Side-chain requirements of a minibinder against uroporphyrinogen-III synthase

The target is uroporphyrinogen-III synthase from Campylobacterota, an enzyme of tetrapyrrole biosynthesis.

Target sequence, possibly a single domain: MVPRAVEDNLQSEIYLCSPKKVEGVSYLPMIRFKRVLEQIDLSRYDTLLFTSKQAVVFTNEICCNWRYKKILAVGEQTAKVCREFGAKDIYFPTEYYGSVLASDIVRNFANAKIVYLRPRVISFDSTAFMQSQGIDIEERILYETQCIEYEKDNLTKNATIIFTSPSTIRCFFKSFQWRESYKAVVIGKTTLEQLPEGICATVSPKATIAACIETAQNM

Starting sequence of the 68-residue minibinder: MSEEEREIRKEIAGGIIMTMLQINAAINDIEEDGDEKFSKLLGMTNDEVIQEFNKILEVLTKILIELQ

Computed backbone of the complex, before any changes:
């Protein structure tokens, strides 16, 4: 007779529903980004505004000449990706690079013809506010967020599922049904509130992926 | 309103817009890469960090509207 602890381990994989890949657990990403443009004509613009690494990656997929434009890269990681793809005229507006004042940024781009290559969902209408300052800026929706839909349910019988956000729960249930043998770990109470009724979850003692994994490993 | 005051308002608005763009970029890092820099600093989940950032964006939006 196989010992119960050995049998449970063969059927009890830990799945991490996170965009962040972590060694020691099974990677089960719930979110992907889909480019929604097949081509773009940048000839009308001298300047590109990026606020995400994903926008740079997707621009590079459909246009090779983007890297010869002036780049307004917001965020250090966005600027880094621009440099990695060979863009050289990159404006990275932080105090680290010469005490750039916000007013200097507006004045430096007063005569620019800017396109903002953006995701479908943004936190504020940046184009409208920049236009109110006299900046010649247009926007193009380049990509959007989608749930990853899994065709096959290859989750182990006694899986532990780590949910790291409300959206990972929503996306999980598009592909998978909950089995009573599953265990749930949630990173915090906001995520817990999104679980369907009847599913019990352990809330991680700390709001980190590492704490979630430790919690799952000790279940 | 004087021309000098109008120019000062434009400078302040430009600074607020850039700050809002940087907050938006931080939100994108969280949503796209699972970045935990602010989560660890503040002792809250990434969703809670995004909620606080959106509250800040809301206040800054009100200030921008009043500066016009």
């Amino acid at each position: 007779m196989v010992p119960r602890a050995v049998e449970d381990n063969l059927q009890s994989e830990i799945y991490l529903c996170s965009p962040k890949k972590v060694e020691g657990v099974s990677y089960l990403p719930m979110i992907r980004f889909k480019r929604v443009l097949e081509q773009i004509d940048l000839s009308r613009y001298d300047t590109l505004l990026f606020t995400s690494k994903q926008a740079v990656v997707f621009t590079n997929e459909i246009c090779c000449n983007w890297r010869y434009k002036k780049i307004l890269a917001v965020g250090e990681q966005t600027a880094k990706v621009c440099r990695e793809f060979g863009a050289k005229d990159i404006y990275f507006p932080t105090e680290y690079y010469g005490s750039v004042l916000a007013s200097d940024i507006v004045r430096n781009f007063a005569n620019a013809k800017i396109v903002y290559l953006r995701p479908r969902v943004i936190s504020f209408d940046s184009t409208a506010f920049m236009q109110s300052q006299g900046i010649d800026i247009e926007e193009r929706i380049l990509y959007e967020t989608q749930c990853i839909e899994y065709e096959k349910d290859n989750l182990t019988k006694n899986a532990t599922i780590i949910f790291t956000s409300p959206s990972t729960i929503r996306c999980f249930f598009k592909s998978f049904q909950w089995r009573e043998s599953y265990k749930a770990v949630v990173i915090g109470k906001t995520t817990l509130e999104q679980l369907p009724e009847g599913i019990c979850a352990t809330v991680s003692p700390k709001a980190t992926i590492a704490a979630c994994i430790e919690t799952a490993q000790n279940m | 309103m004087s021309e000098e005051e109008r120019e000062i308002r434009k400078e302040i608005a430009g600074g607020i817009i850039m700050t809002m763009l940087q907050i938006n970029a931080a939100i994108n890092d969280i949503e796209e890469d699972g970045d935990e820099k602010f989560s660890k600093l503040l002792g809250m989940t990434n969703d809670e960090v995004i909620q606080e950032f959106n509250k800040i964006l809301e206040v800054l939006t009100k200030i921008l509207i009043e500066l016009q």

The site combines a hydrophobic surface (Val74, Ile105, Phe124, Phe129) with a polar region (Thr51, Lys53, Tyr116, Ser123, Tyr143). Helix 1 of the binder spans both, the loop after it reaches target Lys20 and Ile209, and helix 3 rests against target Phe129. All structures and binding outcomes described here are computed rather than measured. Each variant is made from the current lead, initially the starting design, and compared with it.

1. E7A+N24M+E31R is predicted to be neutral for binding. Binder Asn24 hydrogen-bonds to target Tyr116 and Ser123, whereas Met24 lies against Ile122 and Phe124, so nonpolar contact may compensate for the lost polar bonds. Binder position 7 makes no lasting contact, and position 31 stays peripheral despite its charge reversal. The starting design remains the lead.

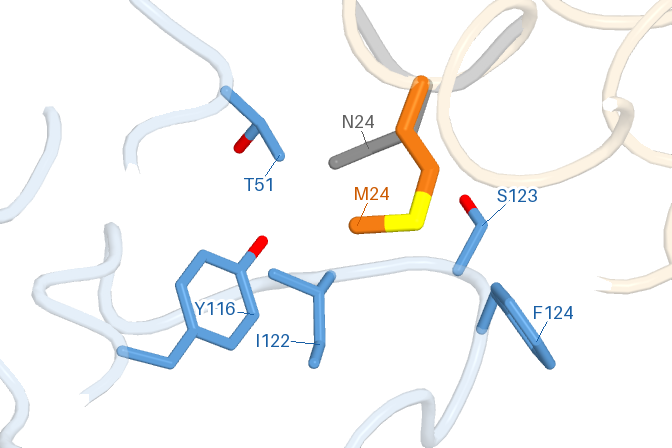
N24M, with the old side chain in gray, the new one in orange, and target Thr51, Tyr116, Ile122, Ser123 and Phe124 in blue. Throughout, dashed lines are the polar contacts of just the one model drawn; the text counts only contacts that most of the models share.

2. After A25V+G34S+L57V, the binder is expected to hold the target about as tightly as the current lead does. Binder Val25 adds target Thr51 to the existing Val74 contact, Val57 settles against target Ser123 and Phe124, and Ser34 only grazes target Lys20. These gains may be offset by binder Leu21 leaving Val74 and binder Asn24 losing its bond to Ser123. The mutations are not kept.

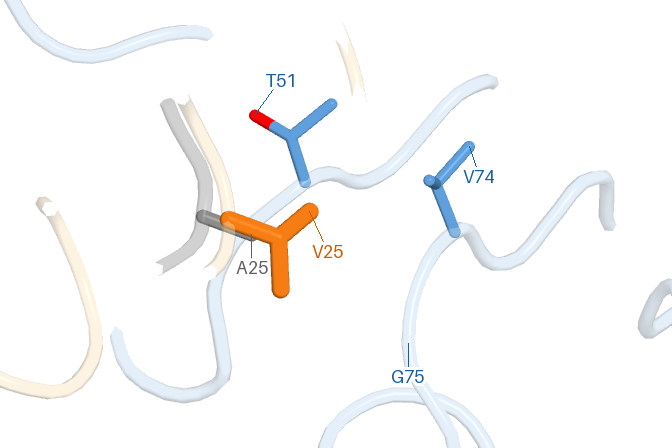
A25V beside target Thr51, Val74 and Gly75.

3. The predicted interface of T19E+Q22E is better than that of the current lead. Binder Glu22 lies against target Val74 as the similarly shaped glutamine does, and position 19 has no persistent partner before or after. The contacts do not explain the gain, and neither new negative charge can be credited alone. Both mutations are carried forward.

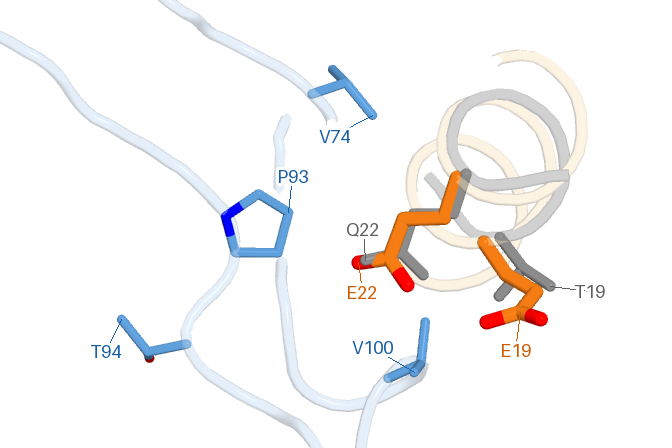
Q22E and T19E with target Val74, Pro93, Thr94 and Val100.

4. The L21K+N28G+E36I variant is predicted to associate far less readily than the current lead. In the lead, binder Leu21 covers target Val74 and Phe124, Asn28 hydrogen-bonds to target Thr51, and Glu36 pairs with target Lys20. The variant cannot be placed reliably, so its contacts are unknown. Plausible costs are a lysine on a hydrophobic surface and a glycine that removes a bonding side chain and loosens the helix. The lead is unchanged.

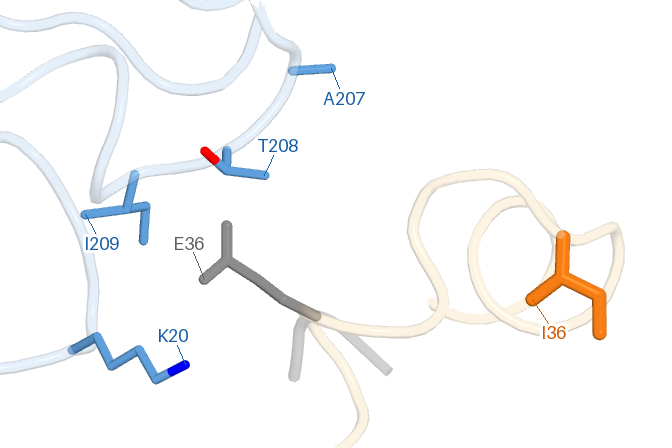
E36I laid onto the earlier design's pose, with target Lys20, Ala207, Thr208 and Ile209.

5. The computed verdict on K10S+E32D is that it destabilizes binding. Binder Ser10 exchanges lysine's packing against target Val106 for a hydrogen bond to Gln133. Binder Asp32, one methylene shorter than glutamate, still meets target Phe33 but no longer reaches Tyr143, and binder Glu36 loses its salt bridge. Reduced reach may be responsible, although the two mutations are not separated here. Neither is kept.

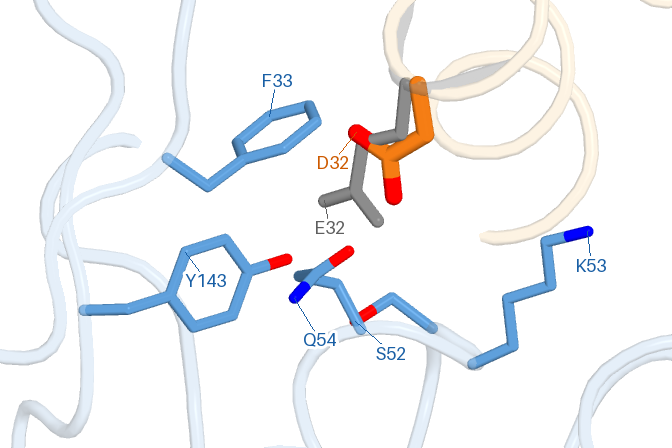
E32D among target Phe33, Ser52, Lys53, Gln54 and Tyr143.

6. After K10S+E36F, the modelled binder holds on about as tightly as the current lead, which stays in place. Binder Ser10 again bonds to target Gln133, while Phe36 gives up glutamate's contacts with target Lys20 and Ile209. These appear dispensable, as does the hydrogen bond from binder Glu32 to target Tyr143, also lost here. The tolerance of K10S suggests that E32D is the costly part of variant 5.

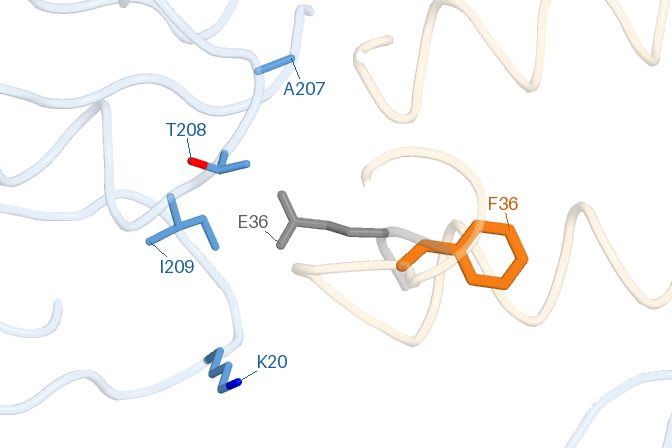
E36F near target Lys20, Ala207, Thr208 and Ile209.

7. The interface of N24H+A25T+Q68M is predicted to be worse than that of the current lead. Binder His24 keeps a hydrogen bond to target Ser123 but not those to Thr51 and Tyr116. Binder Thr25 bonds to the backbone of target Thr51, and Met68 replaces a hydrogen bond to target Ser132 with packing there and on Phe129. The rigid imidazole may fit poorly, but the contacts identify no clear cause. The variant is dropped.

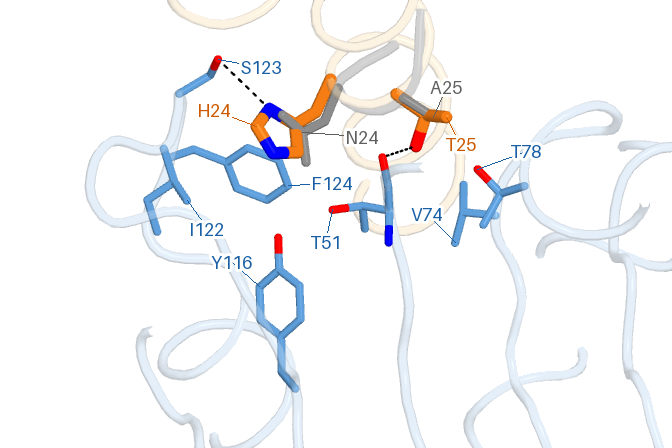
N24H and A25T with target Thr51, Val74, Tyr116, Ile122, Ser123 and Phe124.

8. The E7Q+A25V+T45F variant is expected to associate far less readily than the current lead. The binder shifts: Gln7 gains a bond to target Ser103, and position 45 leaves target Ile187 to bond through its backbone to Thr190. Binder Leu21 loses both target Val74 and Phe124. Since A25V is tolerated in variant 2, the bulky loop phenylalanine is a plausible, though unisolated, cause of the displacement. The lead stands.

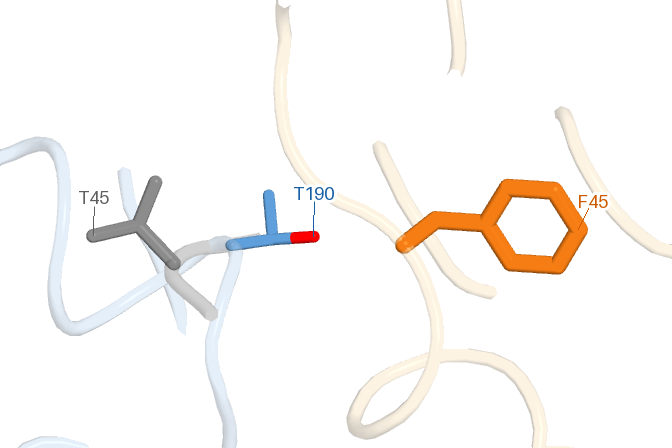
T45F beside target Thr190, with the old binder laid onto the new pose.

9. K10E+I63M is predicted to be strongly destabilizing for binding. Binder Lys10 rests on target Val106, whereas Glu10 only brushes Gln133, and position 63 has no stable contact in either form. Serine also forgoes Val106 and is tolerated in variant 6, so the negative charge is a likelier liability than the lost packing. The contacts alone do not account for so large a decline, and the variant is discarded.

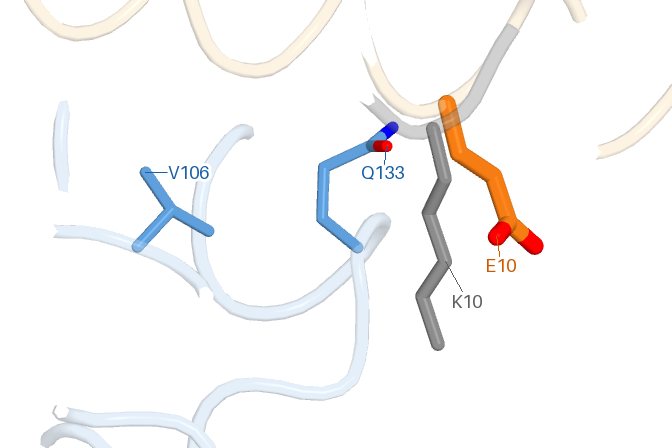
K10E with target Val106 and Gln133.

10. After G15E+A25L+D33E, the binder is predicted to hold the target far more loosely than the current lead does, and no dependable binding geometry emerges. In the lead, binder Gly15 skims target Val100 and Ser103, Ala25 sits against target Val74, and Asp33 forms a salt bridge with target Lys53. Every mutation enlarges a side chain, which suggests crowding along helix 1 without showing where. None is retained.

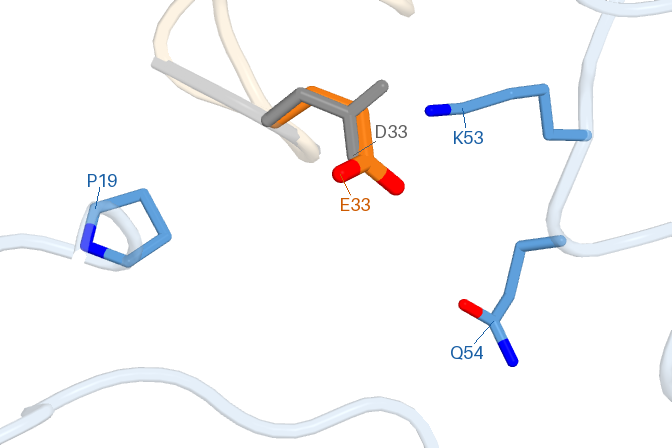
D33E laid onto the earlier design's pose, with target Pro19, Lys53 and Gln54.

11. The computed interface of M44I+E48P+L64E is worse than that of the current lead. Binder Glu64 loses leucine's packing against target Phe129, Pro48 loses glutamate's contact with target Thr190, and position 44 remains marginal. The binder moves, again taking its Leu21 off target Val74 and Phe124. Either a carboxylate facing an aromatic surface or a proline altering helix 3 could contribute. The lead is unchanged.

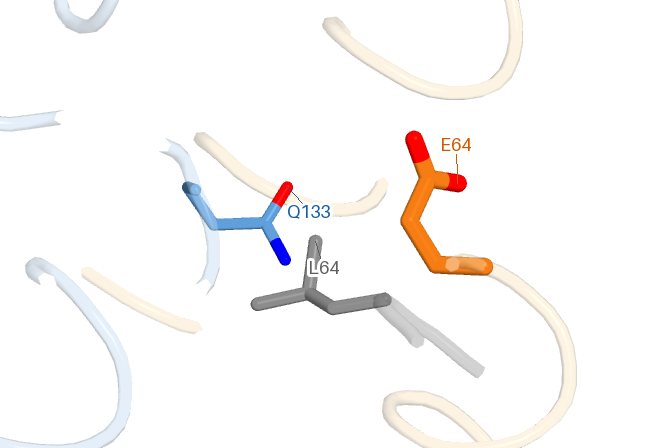
L64E near target Gln133, with the old binder laid onto the new pose.

12. The N24S+D33F+E36L variant is modelled as associating far less readily than the current lead. Binder Ser24 bonds only to the backbone of target Ser123, Phe33 trades the salt bridge with target Lys53 for packing, and Leu36 scarcely reaches target Ile209. Binder Asn28 also loses its hold on the target's Thr51 backbone and Ser52. Because position 36 tolerates lost contacts in variant 6, the polar losses at 24 and 33 are the likelier causes. The variant is set aside.

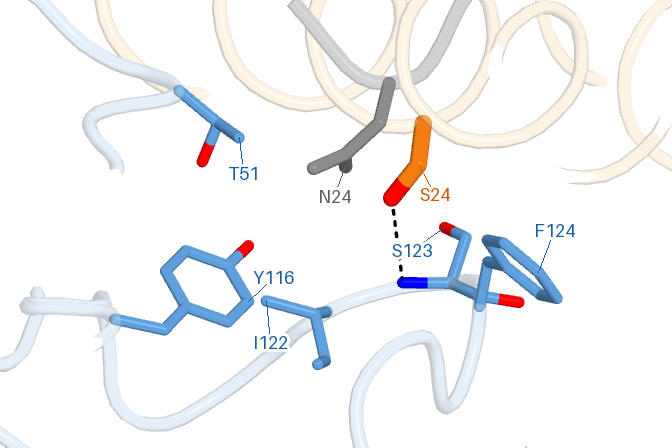
N24S among target Thr51, Tyr116, Ile122, Ser123 and Phe124.

13. The computed verdict on E36D is neutral for binding. The shorter binder aspartate maintains neither the salt bridge to target Lys20 nor the packing and backbone hydrogen bond at Ile209. As a single mutation, it indicates that these contacts add little net benefit, perhaps because water competes for them. The lead keeps Glu36.

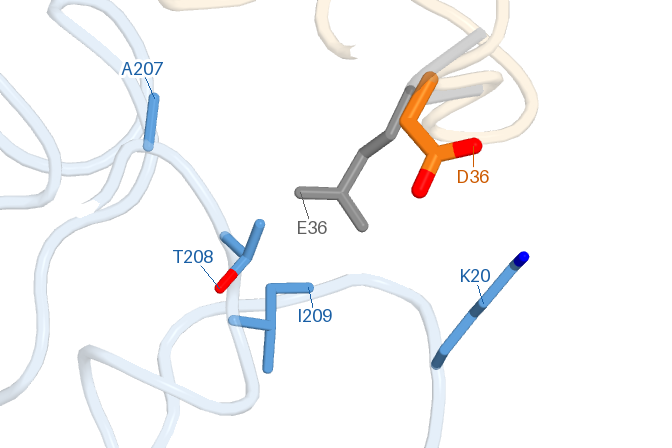
E36D near target Lys20, Ala207, Thr208 and Ile209.

14. After I12L+I17L+E32V, the binder is expected to hold on more loosely than the current lead does. Binder position 12 makes no lasting contact, and Leu17 adds target Phe124 and Met130 to its Phe129 contact, although binder Thr61 loses Phe129. Binder Val32 touches target Phe33 and Lys53 but, like aspartate, misses Tyr143. This parallel suggests that length matters at position 32, without excluding a cost from the other mutations. None is carried forward.

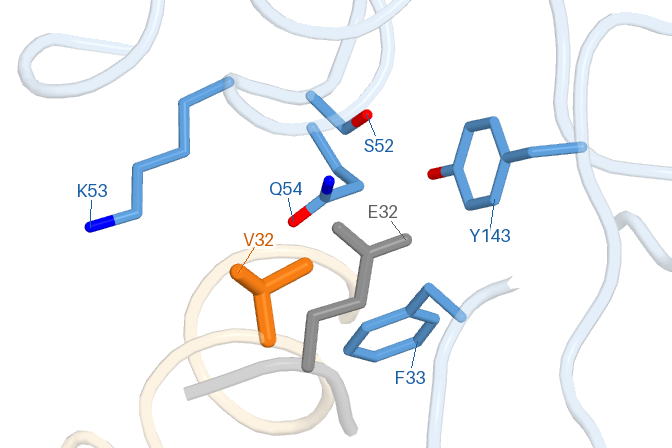
E32V among target Phe33, Ser52, Lys53, Gln54 and Tyr143.

15. The predicted interface of N24Q is better than that of the current lead. Binder Gln24 gives up asparagine's bonds to target Thr51 and Tyr116, lies against Ile122, and bonds to both the backbone and side chain of Ser123. Binder Ser39 and Asn54 gain bonds to the target's Ala207 backbone and Ser123, respectively. The gain belongs to this one mutation, whose extra methylene probably positions the amide better against the target loop. The variant becomes the lead.

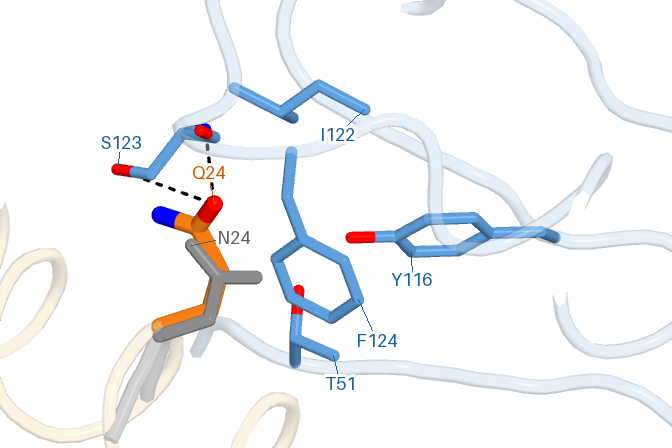
N24Q among target Thr51, Tyr116, Ile122, Ser123 and Phe124.

16. The Q24E+D35N+K62A variant is predicted to associate more readily than the current lead. Binder Glu24 preserves glutamine's contacts with target Ile122 and Ser123 and adds packing against Ser123, while binder Asn54 loses its bond there. A carboxylate is well suited to accepting hydrogen bonds from a backbone amide and a hydroxyl. Binder positions 35 and 62 make no persistent contact, but both change charge and may share the credit. All three mutations are kept.

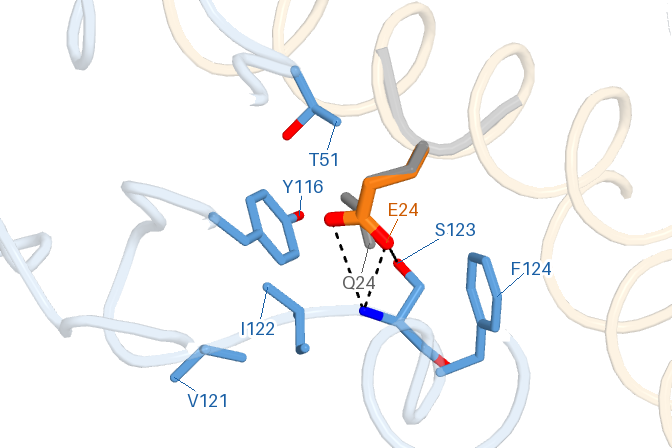
Q24E among target Thr51, Tyr116, Val121, Ile122, Ser123 and Phe124.

The best design overall is variant 16, which carries T19E+Q22E+N24E+D35N+K62A relative to the starting design and is predicted to bind far better than it. Its interface is modelled with confidence and includes a hydrogen bond from binder Glu22 to target Tyr96.

Final sequence: MSEEEREIRKEIAGGIIMEMLEIEAAINDIEEDGNEKFSKLLGMTNDEVIQEFNKILEVLTAILIELQ

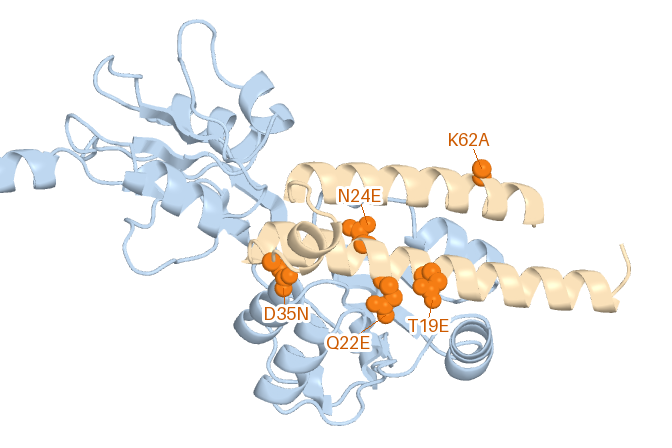
The final complex, with the target in pale blue, the binder in pale orange, and side chains that differ from the start as orange spheres.

The predictions favor a binder that keeps a hydrophobic face on this target: Leu21 on target Val74 and Phe124, Met20 on Phe124, Met18 on Pro93 and Ile105, and binder Ile17 and Leu64 on target Phe129. The clearest preference is at binder position 24, where a polar side chain of glutamine or glutamate length engages target Ile122 and Ser123. Evidence from combined mutations also supports binder Asn28 at target Thr51, the full reach of binder Glu32 toward target Phe33 and Tyr143, binder Asp33 opposite target Lys53, and the glutamate pair at binder positions 19 and 22. Binder position 25 appears to suit a small residue such as alanine or valine, while position 36 is permissive despite its salt bridge.

The predictions disfavor variants that put charge at binder positions 21 or 64, reverse it at 10, shorten the side chains at 24, 28 or 32, add bulk at 15, 33 or 45, or introduce histidine at 24, leucine at 25 or proline at 48. Each of these cautions is inferred from mutations made in combination, so none is established on its own.